Interviewer: The target is a type II toxin-antitoxin system HicB family antitoxin from Labrys, or possibly one domain of it: MTHYVALIAGQNGAYDVVFPDCPGCVAHGRTIDEAHRRASAELSRWLRDQDASHIIRPVARSQATLLANLDFADAVADGALMMSVGAGAMQDPAAHQPSMR

The starting nanobody, numbered sequentially along its chain, is: QVQLVESGGGLVQAGGSLRLSCAASGSNINISVFGWYRQAPGKQRDFLAVILNNGRSFYADSVKGRFTISRDNAKNTAYLQMNSLKVEDTAVYYCAALVRGGGPTTYWGQGTQVTVSS

Here is the predicted structure of the unmutated complex.
């Protein structure tokens, strides 16, 4: 599956995710784990929309390449996490968690 | 205003070593990130390394294992130790720093020439 590097930033129950290579692909969560799971799902949706519109998927830059931009390095210095996120990696039933009722 | 002063450049034989320094001038400055870059004539500027205020560092693949970035926060100075130098390392080396205070601002040094002779 295609992987893109994400920046996850926030604290105290409010975390935001952006993908530097996928403009407009954003997610949020109340924990880092929730934000990461939602980011994987949103990336999958975002890439499907690109494909459906016949837009070539952006090149996935490495963490090192992104950190050449000091604004991204500054975000990491301020506590942001930089991690690789795979599209469609969250295909288990928990990603569509049915109601317990 | 922050000024970055690079030093330590010069002429060195292949296989040799140099240590570059980048001193930031200014009182009460908060430098979030230092970075080192280089530019050979007729080429795009290349990224080499960054070091965060907590000491974490990241390197371009082309210099991993040969170059080491470090910083001394008390002196507001970054260093680039360059070992096993090759002729292709010949370039102008630039220091950059992202400084916080009212809003993040990136400053660049004027560059220092490094020439590696065979």
């Amino acid at each position: 599956m295609t992987h893109y590097v994400a920046l996850i930033a926030g604290q105290n129950g409010a975390y935001d995710v952006v993908f530097p290579d996928c403009p407009g692909c954003v997610a949020h969560g109340r924990t880092i784990d929730e934000a990461h799971r939602r980011a994987s799902a949103e990336l999958s949706r975002w890439l499907r929309d690109q494909d459906a519109s016949h837009i070539i998927r952006p090149v996935a830059r490495s963490q090192a390449t992104l950190l050449a931009n000091l604004d991204f390095a500054d975000a990491v210095a301020d506590g942001a996490l930089m991690m690789s996120v795979g599209a469609g990696a969250m295909q288990d039933p928990a990603a569509h968690q049915p109601s317990m009722r | 205003q922050v000024q970055l002063v690079e030093s330590g450049g010069g002429l060195v034989q292949a296989g040799g070593s140099l240590r570059l320094s980048c001193a930031a001038s200014g009182s009460n400055i908060n430098i979030s990130v230092f970075g080192w870059y280089r530019q050979a004539p007729g080429k795009q500027r290349d990224f080499l390394a960054v070091i965060l205020n907590n000491g974490r560092s990241f390197y371009a693949d082309s210099v991993k294992g040969r170059f080491t970035i470090s910083r001394d926060n008390a002196k507001n100075t970054a260093y680039l130790q360059m070992n096993s130098l090759k002729v292709e390392d010949t370039a102008v080396y630039y220091c950059a720093a992202l400084v916080r205070g009212g809003g993040p601002t990136t400053y660049w040094g004027q560059g220092t020439q490094v020439t590696v002779s065979s």

Designer: All structures and effects described here are computed predictions, and real binding may differ.

Interviewer: Is R100→K in the binder expected to enhance or reduce affinity?

Designer: It is expected to reduce it. In CDR3, R100 forms salt bridges with the target's D74 and D78 and a hydrogen bond to the D74 backbone. Lysine keeps the charge, yet the variant has no reliable placement, so charge alone seems insufficient in this sequence. The starting design remains the reference.

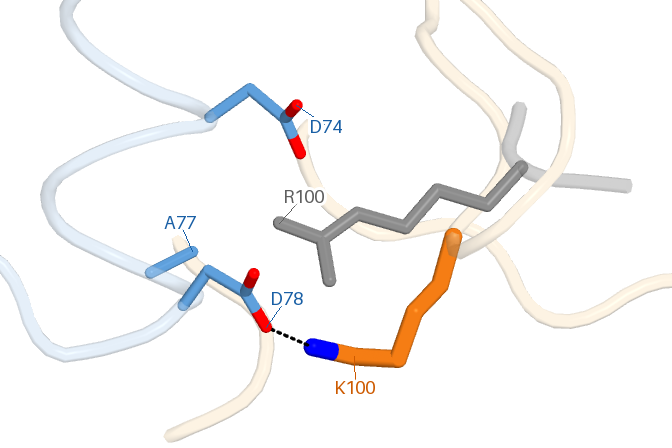
R100→K near the target's D74, A77 and D78, with the old side chain gray, the new one orange and target residues blue. Dashes in these pictures mark polar contacts in a single prediction; the description keeps to bonds found in a majority of the models.

Interviewer: Does the V33→G variant hold onto the target as well as the reference?

Designer: No, it is predicted to hold on far less well. V33 in CDR1 rests against the target's A73 and D74. Glycine removes that side chain and may loosen the loop, which could explain why no dependable complex emerges. Valine stays.

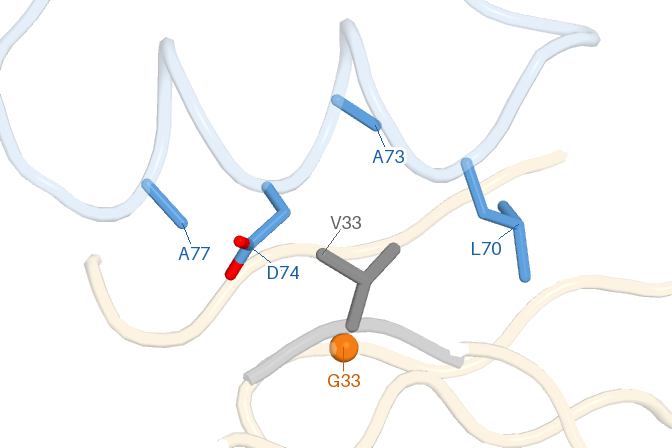
V33→G laid onto the earlier pose, with the target's L70, A73, D74 and A77.

Interviewer: Do V50→I and L52→F together favour or disfavour binding?

Designer: They are predicted to disfavour it strongly. In CDR2, V50 grazes the target's L67 and L70, while L52 nestles against its A73, V76 and A77. The variant's position is uncertain. Both replacements are larger and may crowd this helical surface, though I cannot separate their effects. Neither is kept.

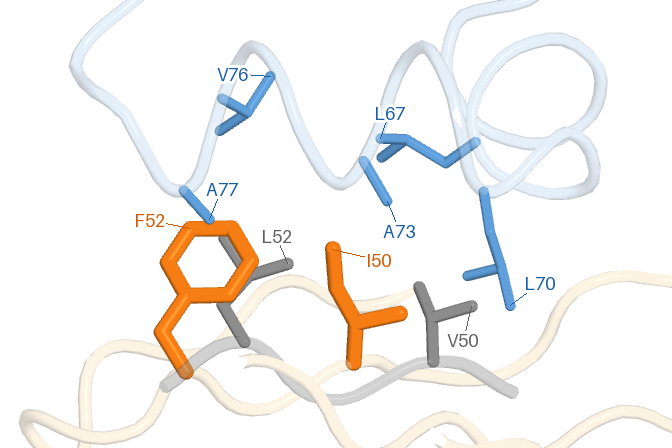
V50→I and L52→F beside the target's L67, L70, A73, V76 and A77.

Interviewer: Would A96→Y count as an affinity-maturing mutation?

Designer: No, it sharply erodes predicted affinity. A96, at the base of CDR3, only brushes the target's L70. With tyrosine there is no convincing binding arrangement, perhaps because the ring needs more room than alanine leaves. The reference is unchanged.

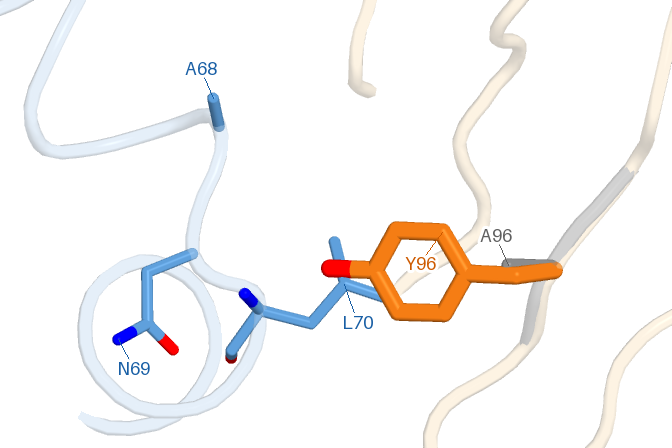
A96→Y laid onto the earlier pose, near the target's A68, N69 and L70.

Interviewer: What happens to affinity when N54→D is introduced?

Designer: Predicted affinity rises. The mutation adds a negative charge to CDR2, but neither residue makes a consistent contact with the target, so the contacts do not explain the gain. This variant becomes the reference.

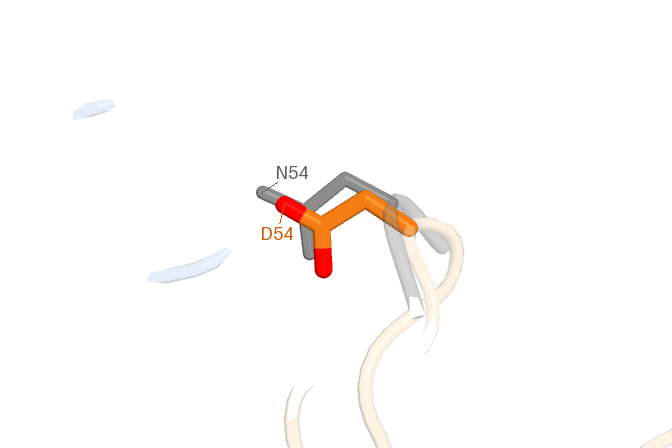
N54→D, with no target residue close enough to be drawn.

Interviewer: Is the pair G35→D and A97→R expected to enhance or reduce affinity?

Designer: It is expected to reduce it. G35 in CDR1 and A97 in CDR3 both lightly touch the target's L70. The variant binds in a different pose, where D35 grazes the target's V26 and R97 has no lasting partner. Larger, charged groups may be unwelcome beside that leucine. Both are dropped.

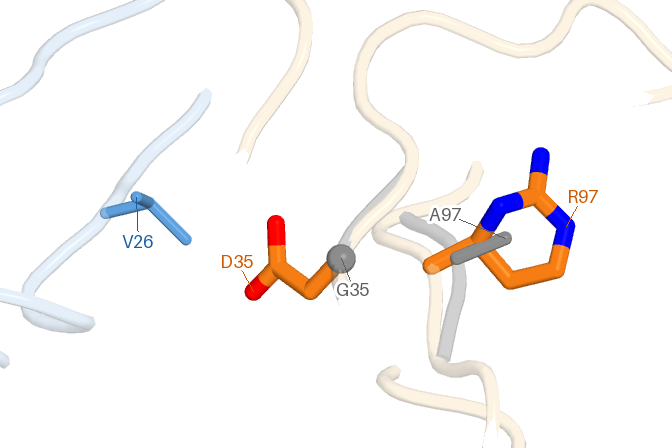
G35→D and A97→R near the target's V26, with the old binder laid onto the new pose.

Interviewer: With F58→L and L98→Q, does the binder hold on as well as before?

Designer: No, its modelled hold is much weaker. F58 in CDR2 lies against the target's L67, and L98 in CDR3 against its L70, D71 and D74. The variant cannot be placed with confidence. Shrinking one hydrophobic side chain and making the other polar could each cost contact with a target leucine. The reference stands.

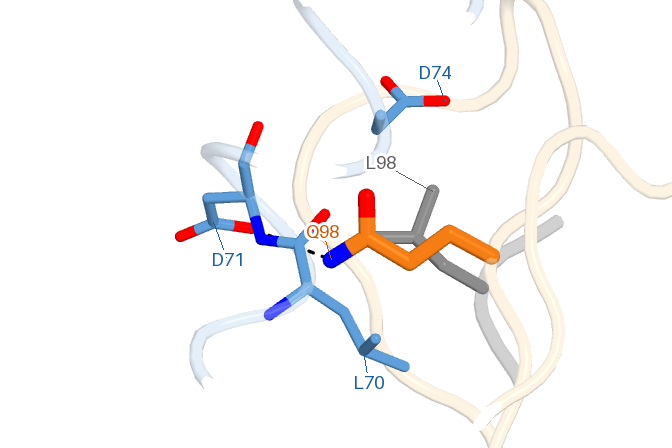
L98→Q with the target's L70, D71 and D74.

Interviewer: Does G101→Q favour or disfavour binding?

Designer: It is predicted to favour it. Neither residue at this CDR3 position steadily contacts the target. Replacing glycine might restrict the loop helpfully, but the contacts offer no evidence for that. G101→Q joins N54→D in the reference.

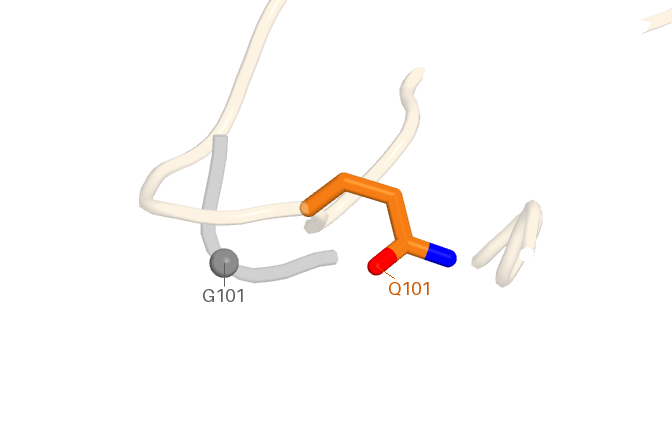
G101→Q with the old binder laid onto the new pose and no target residue near enough to draw.

Interviewer: Would R100→V mature affinity?

Designer: No, it is predicted to erode it severely. R100 pairs with the target's D74 and D78 and also leans against D78. Valine is short and nonpolar, so it cannot form those salt bridges, and their loss probably explains why no clear pose remains. The mutation is discarded.

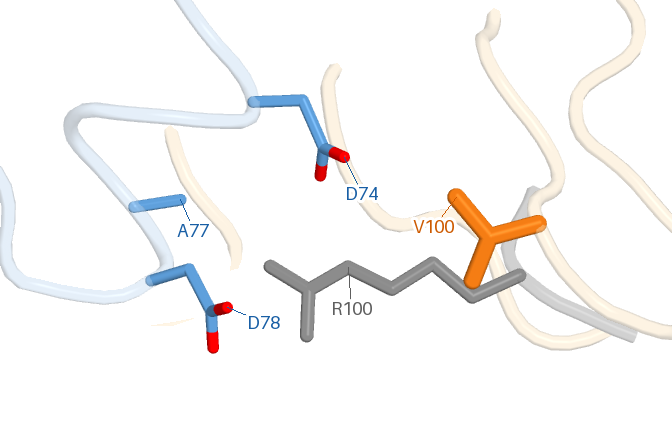
R100→V opposite the target's D74, A77 and D78.

Interviewer: What happens to affinity when V99→I and R100→K go in together?

Designer: Computed affinity rises. K100 keeps both salt bridges to the target's D74 and D78, while neither valine nor isoleucine at binder position 99 has a steady contact. Lysine alone did worse in the starting design, so its surroundings seem to matter, but I cannot tell whether I99, D54 or Q101 makes the difference. Both mutations enter the reference.

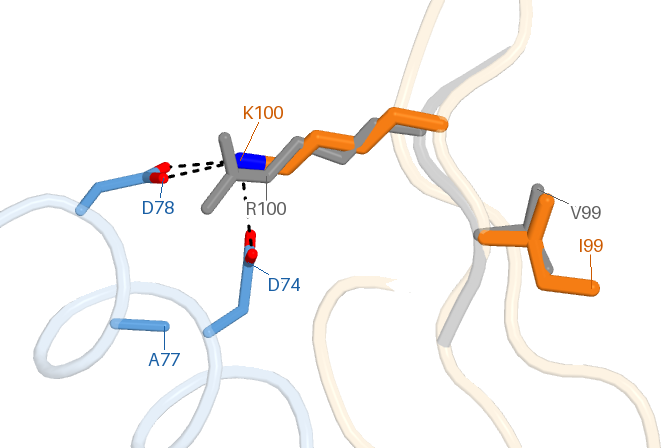
V99→I and R100→K with the target's D74, A77 and D78.

Interviewer: Are F58→V and A97→L expected to be enhancing or reducing?

Designer: They are expected to be strongly reducing. V58 still meets the target's L67 and also reaches its A64, and L97 only skims its L70, as alanine did. Elsewhere, the binder's R56 loses a hydrogen bond to the backbone of the target's V76. That loss or the missing aromatic ring may contribute. Neither mutation is retained.

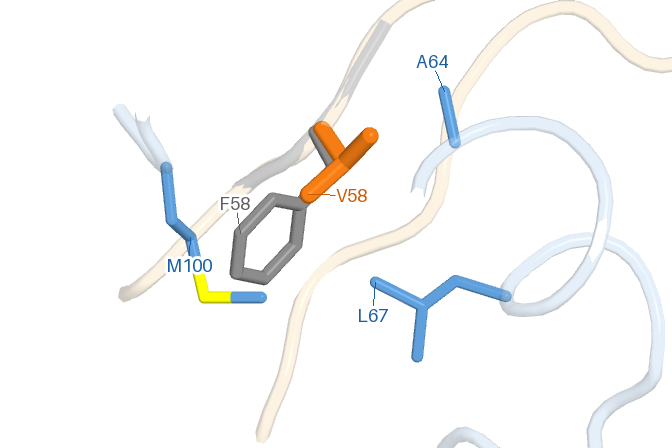
F58→V near the target's A64 and L67, with the old binder laid onto the new pose.

Interviewer: Does a variant with S32→K and A97→S hold on as well as the reference?

Designer: No, it is predicted to hold on much less well. In CDR1, S32's hydrogen bond to the target's D74 gives way to a salt bridge between K32 and the target's D78. S97 stays in slight contact with the target's L70. The new charge pair may be a poor substitute for serine's bond, although A97→S could share the blame. Both are set aside.

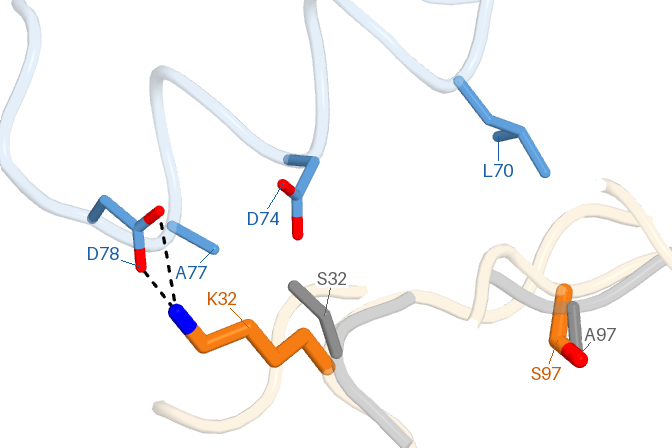
S32→K and A97→S with the target's L70, D74, A77 and D78.

Interviewer: Does L52→N favour or disfavour binding?

Designer: It heavily disfavours binding in the prediction. Leucine covers the target's A73, V76 and A77, whereas asparagine only grazes its D74 and D78, and the pose shifts. The binder's S32 loses its bond to D74, its V33 slides from A73 to D74, and its Y37 switches its hydrogen bond from the backbone of A68 to that of L67. Leucine's fit to this nonpolar patch seems to position the wider interface, and it stays.

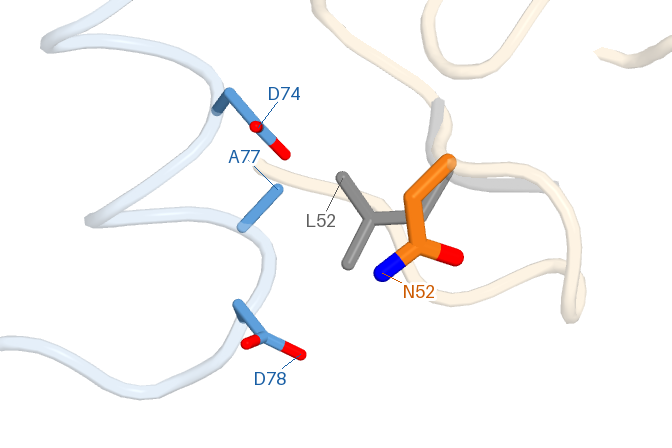
L52→N near the target's D74, A77 and D78, with the old binder laid onto the new pose.

Interviewer: Would L52→D be an affinity-maturing mutation?

Designer: No, predicted affinity erodes greatly, and there is no trustworthy pose. Aspartate puts a negative charge where leucine meets the target's A73, V76 and A77, close to its acidic D74 and D78. Burying that charge is probably costly. The reference keeps L52.

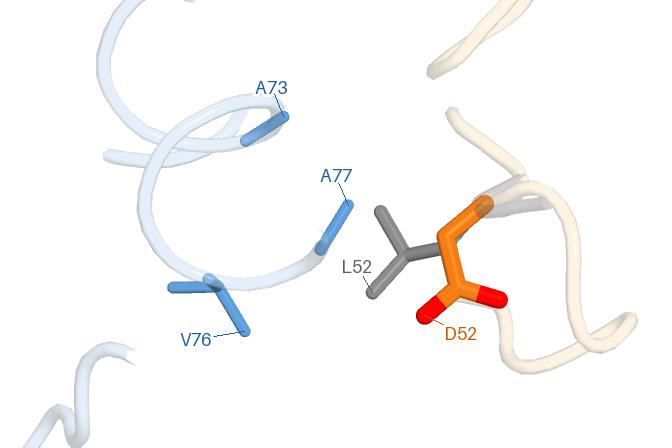
L52→D laid onto the earlier pose, facing the target's A73, V76 and A77.

Interviewer: What does F58→N do to affinity?

Designer: Modelled affinity falls. Asparagine keeps the contact with the target's L67 and adds one with its A64, but a small polar amide probably covers leucine less effectively than a broad hydrophobic ring. Phenylalanine is retained.

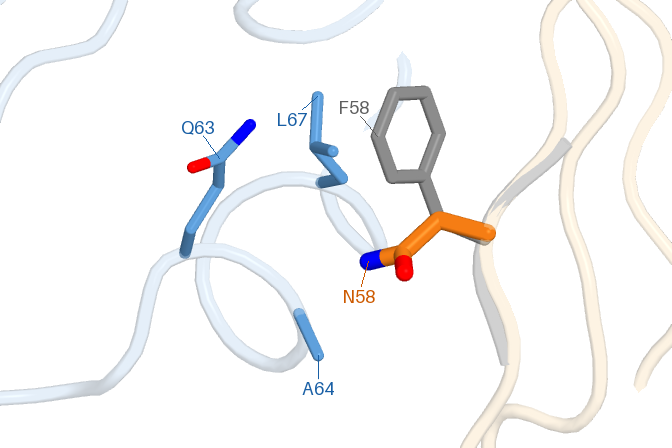
F58→N beside the target's Q63, A64 and L67.

Interviewer: Is Y59→F with K100→N expected to enhance or reduce affinity?

Designer: It is expected to reduce it. At position 59 in CDR2, either ring makes only glancing contact with the target's A64. N100 lies against the target's D74 and hydrogen-bonds to it, but both salt bridges are gone. The lost charge is the likelier cause, though this step does not isolate it. Neither mutation carries forward.

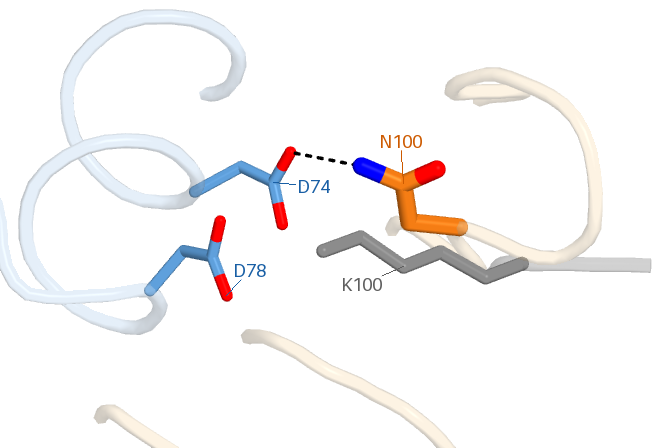
K100→N with the target's D74 and D78.

Interviewer: With L52→F and A97→K, does the binder hold on as well as before?

Designer: No, its predicted hold is far poorer, with no settled placement. Phenylalanine may be too bulky for leucine's spot on the target's A73, V76 and A77, and lysine brings a charge to where alanine brushes its L70. Either could be responsible, and the reference stays as it is.

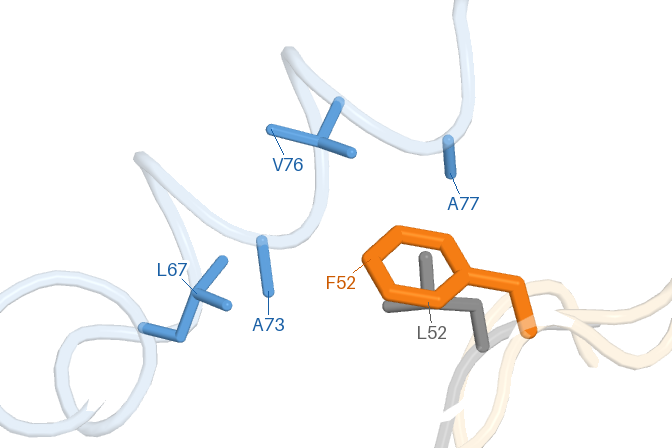
L52→F with the target's L67, A73, V76 and A77.

Interviewer: Do S32→V and R56→M favour or disfavour binding?

Designer: They are predicted to disfavour it greatly. V32 touches the target's A77 but lacks serine's bond to its D74. In CDR2, M56 loses arginine's bond to the target's V76 backbone and finds no stable partner. The binder's L52 also leaves A73 and A77. Fresh contacts from its F47 to the target's A64, and its F58 to the target's Q63, apparently cannot compensate. Both mutations are dropped.

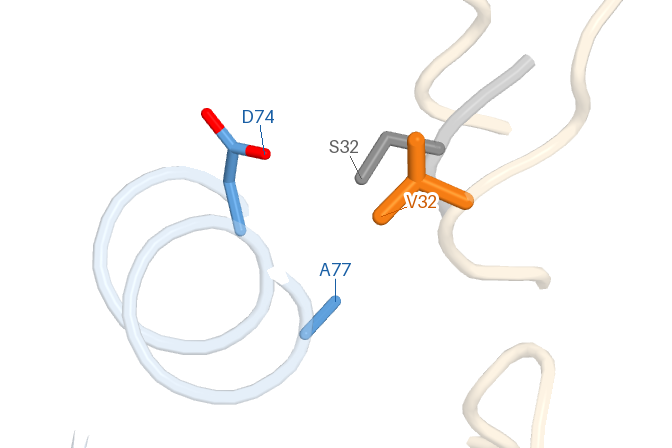
S32→V near the target's D74 and A77.

Interviewer: Which design is best overall?

Designer: The one carrying N54→D, V99→I, R100→K and G101→Q. It is predicted to bind far better than the start, with a moderately confident interface. Its sequence is: QVQLVESGGGLVQAGGSLRLSCAASGSNINISVFGWYRQAPGKQRDFLAVILNDGRSFYADSVKGRFTISRDNAKNTAYLQMNSLKVEDTAVYYCAALIKQGGPTTYWGQGTQVTVSS

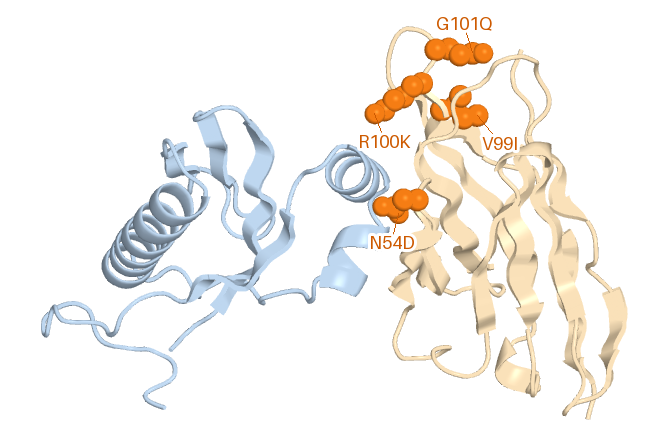
The whole final complex, with the target pale blue, the binder pale orange and side chains that differ from the start as orange spheres.

Interviewer: What does this target want from a binder?

Designer: The predictions favour hydrophobic cover for its helical surface, with well-placed polar partners alongside. That means the binder's L52 against the target's A73, V76 and A77, its aromatic F58 against L67, and its V33 and L98 around L70. The acidic D74 and D78 suit a long, positive side chain at binder position 100, with the choice of lysine or arginine depending on the surrounding sequence.

The favoured design also has hydrogen bonds from its S32 to the target's D74 and from its R56 to the V76 backbone, though those residues and L98 change only in paired mutations. Its framework Y37 and F47 meet the target's A68 and are untested.

The predictions argue against polar residues at binder positions 52 and 58, glycine at 33, a neutral residue at 100 and a bulky ring at 96. Less directly, they discourage extra bulk at 52 and replacing A97. The gains come with changes that preserve the main contacts, mostly at loop positions that have no steady contact with the target.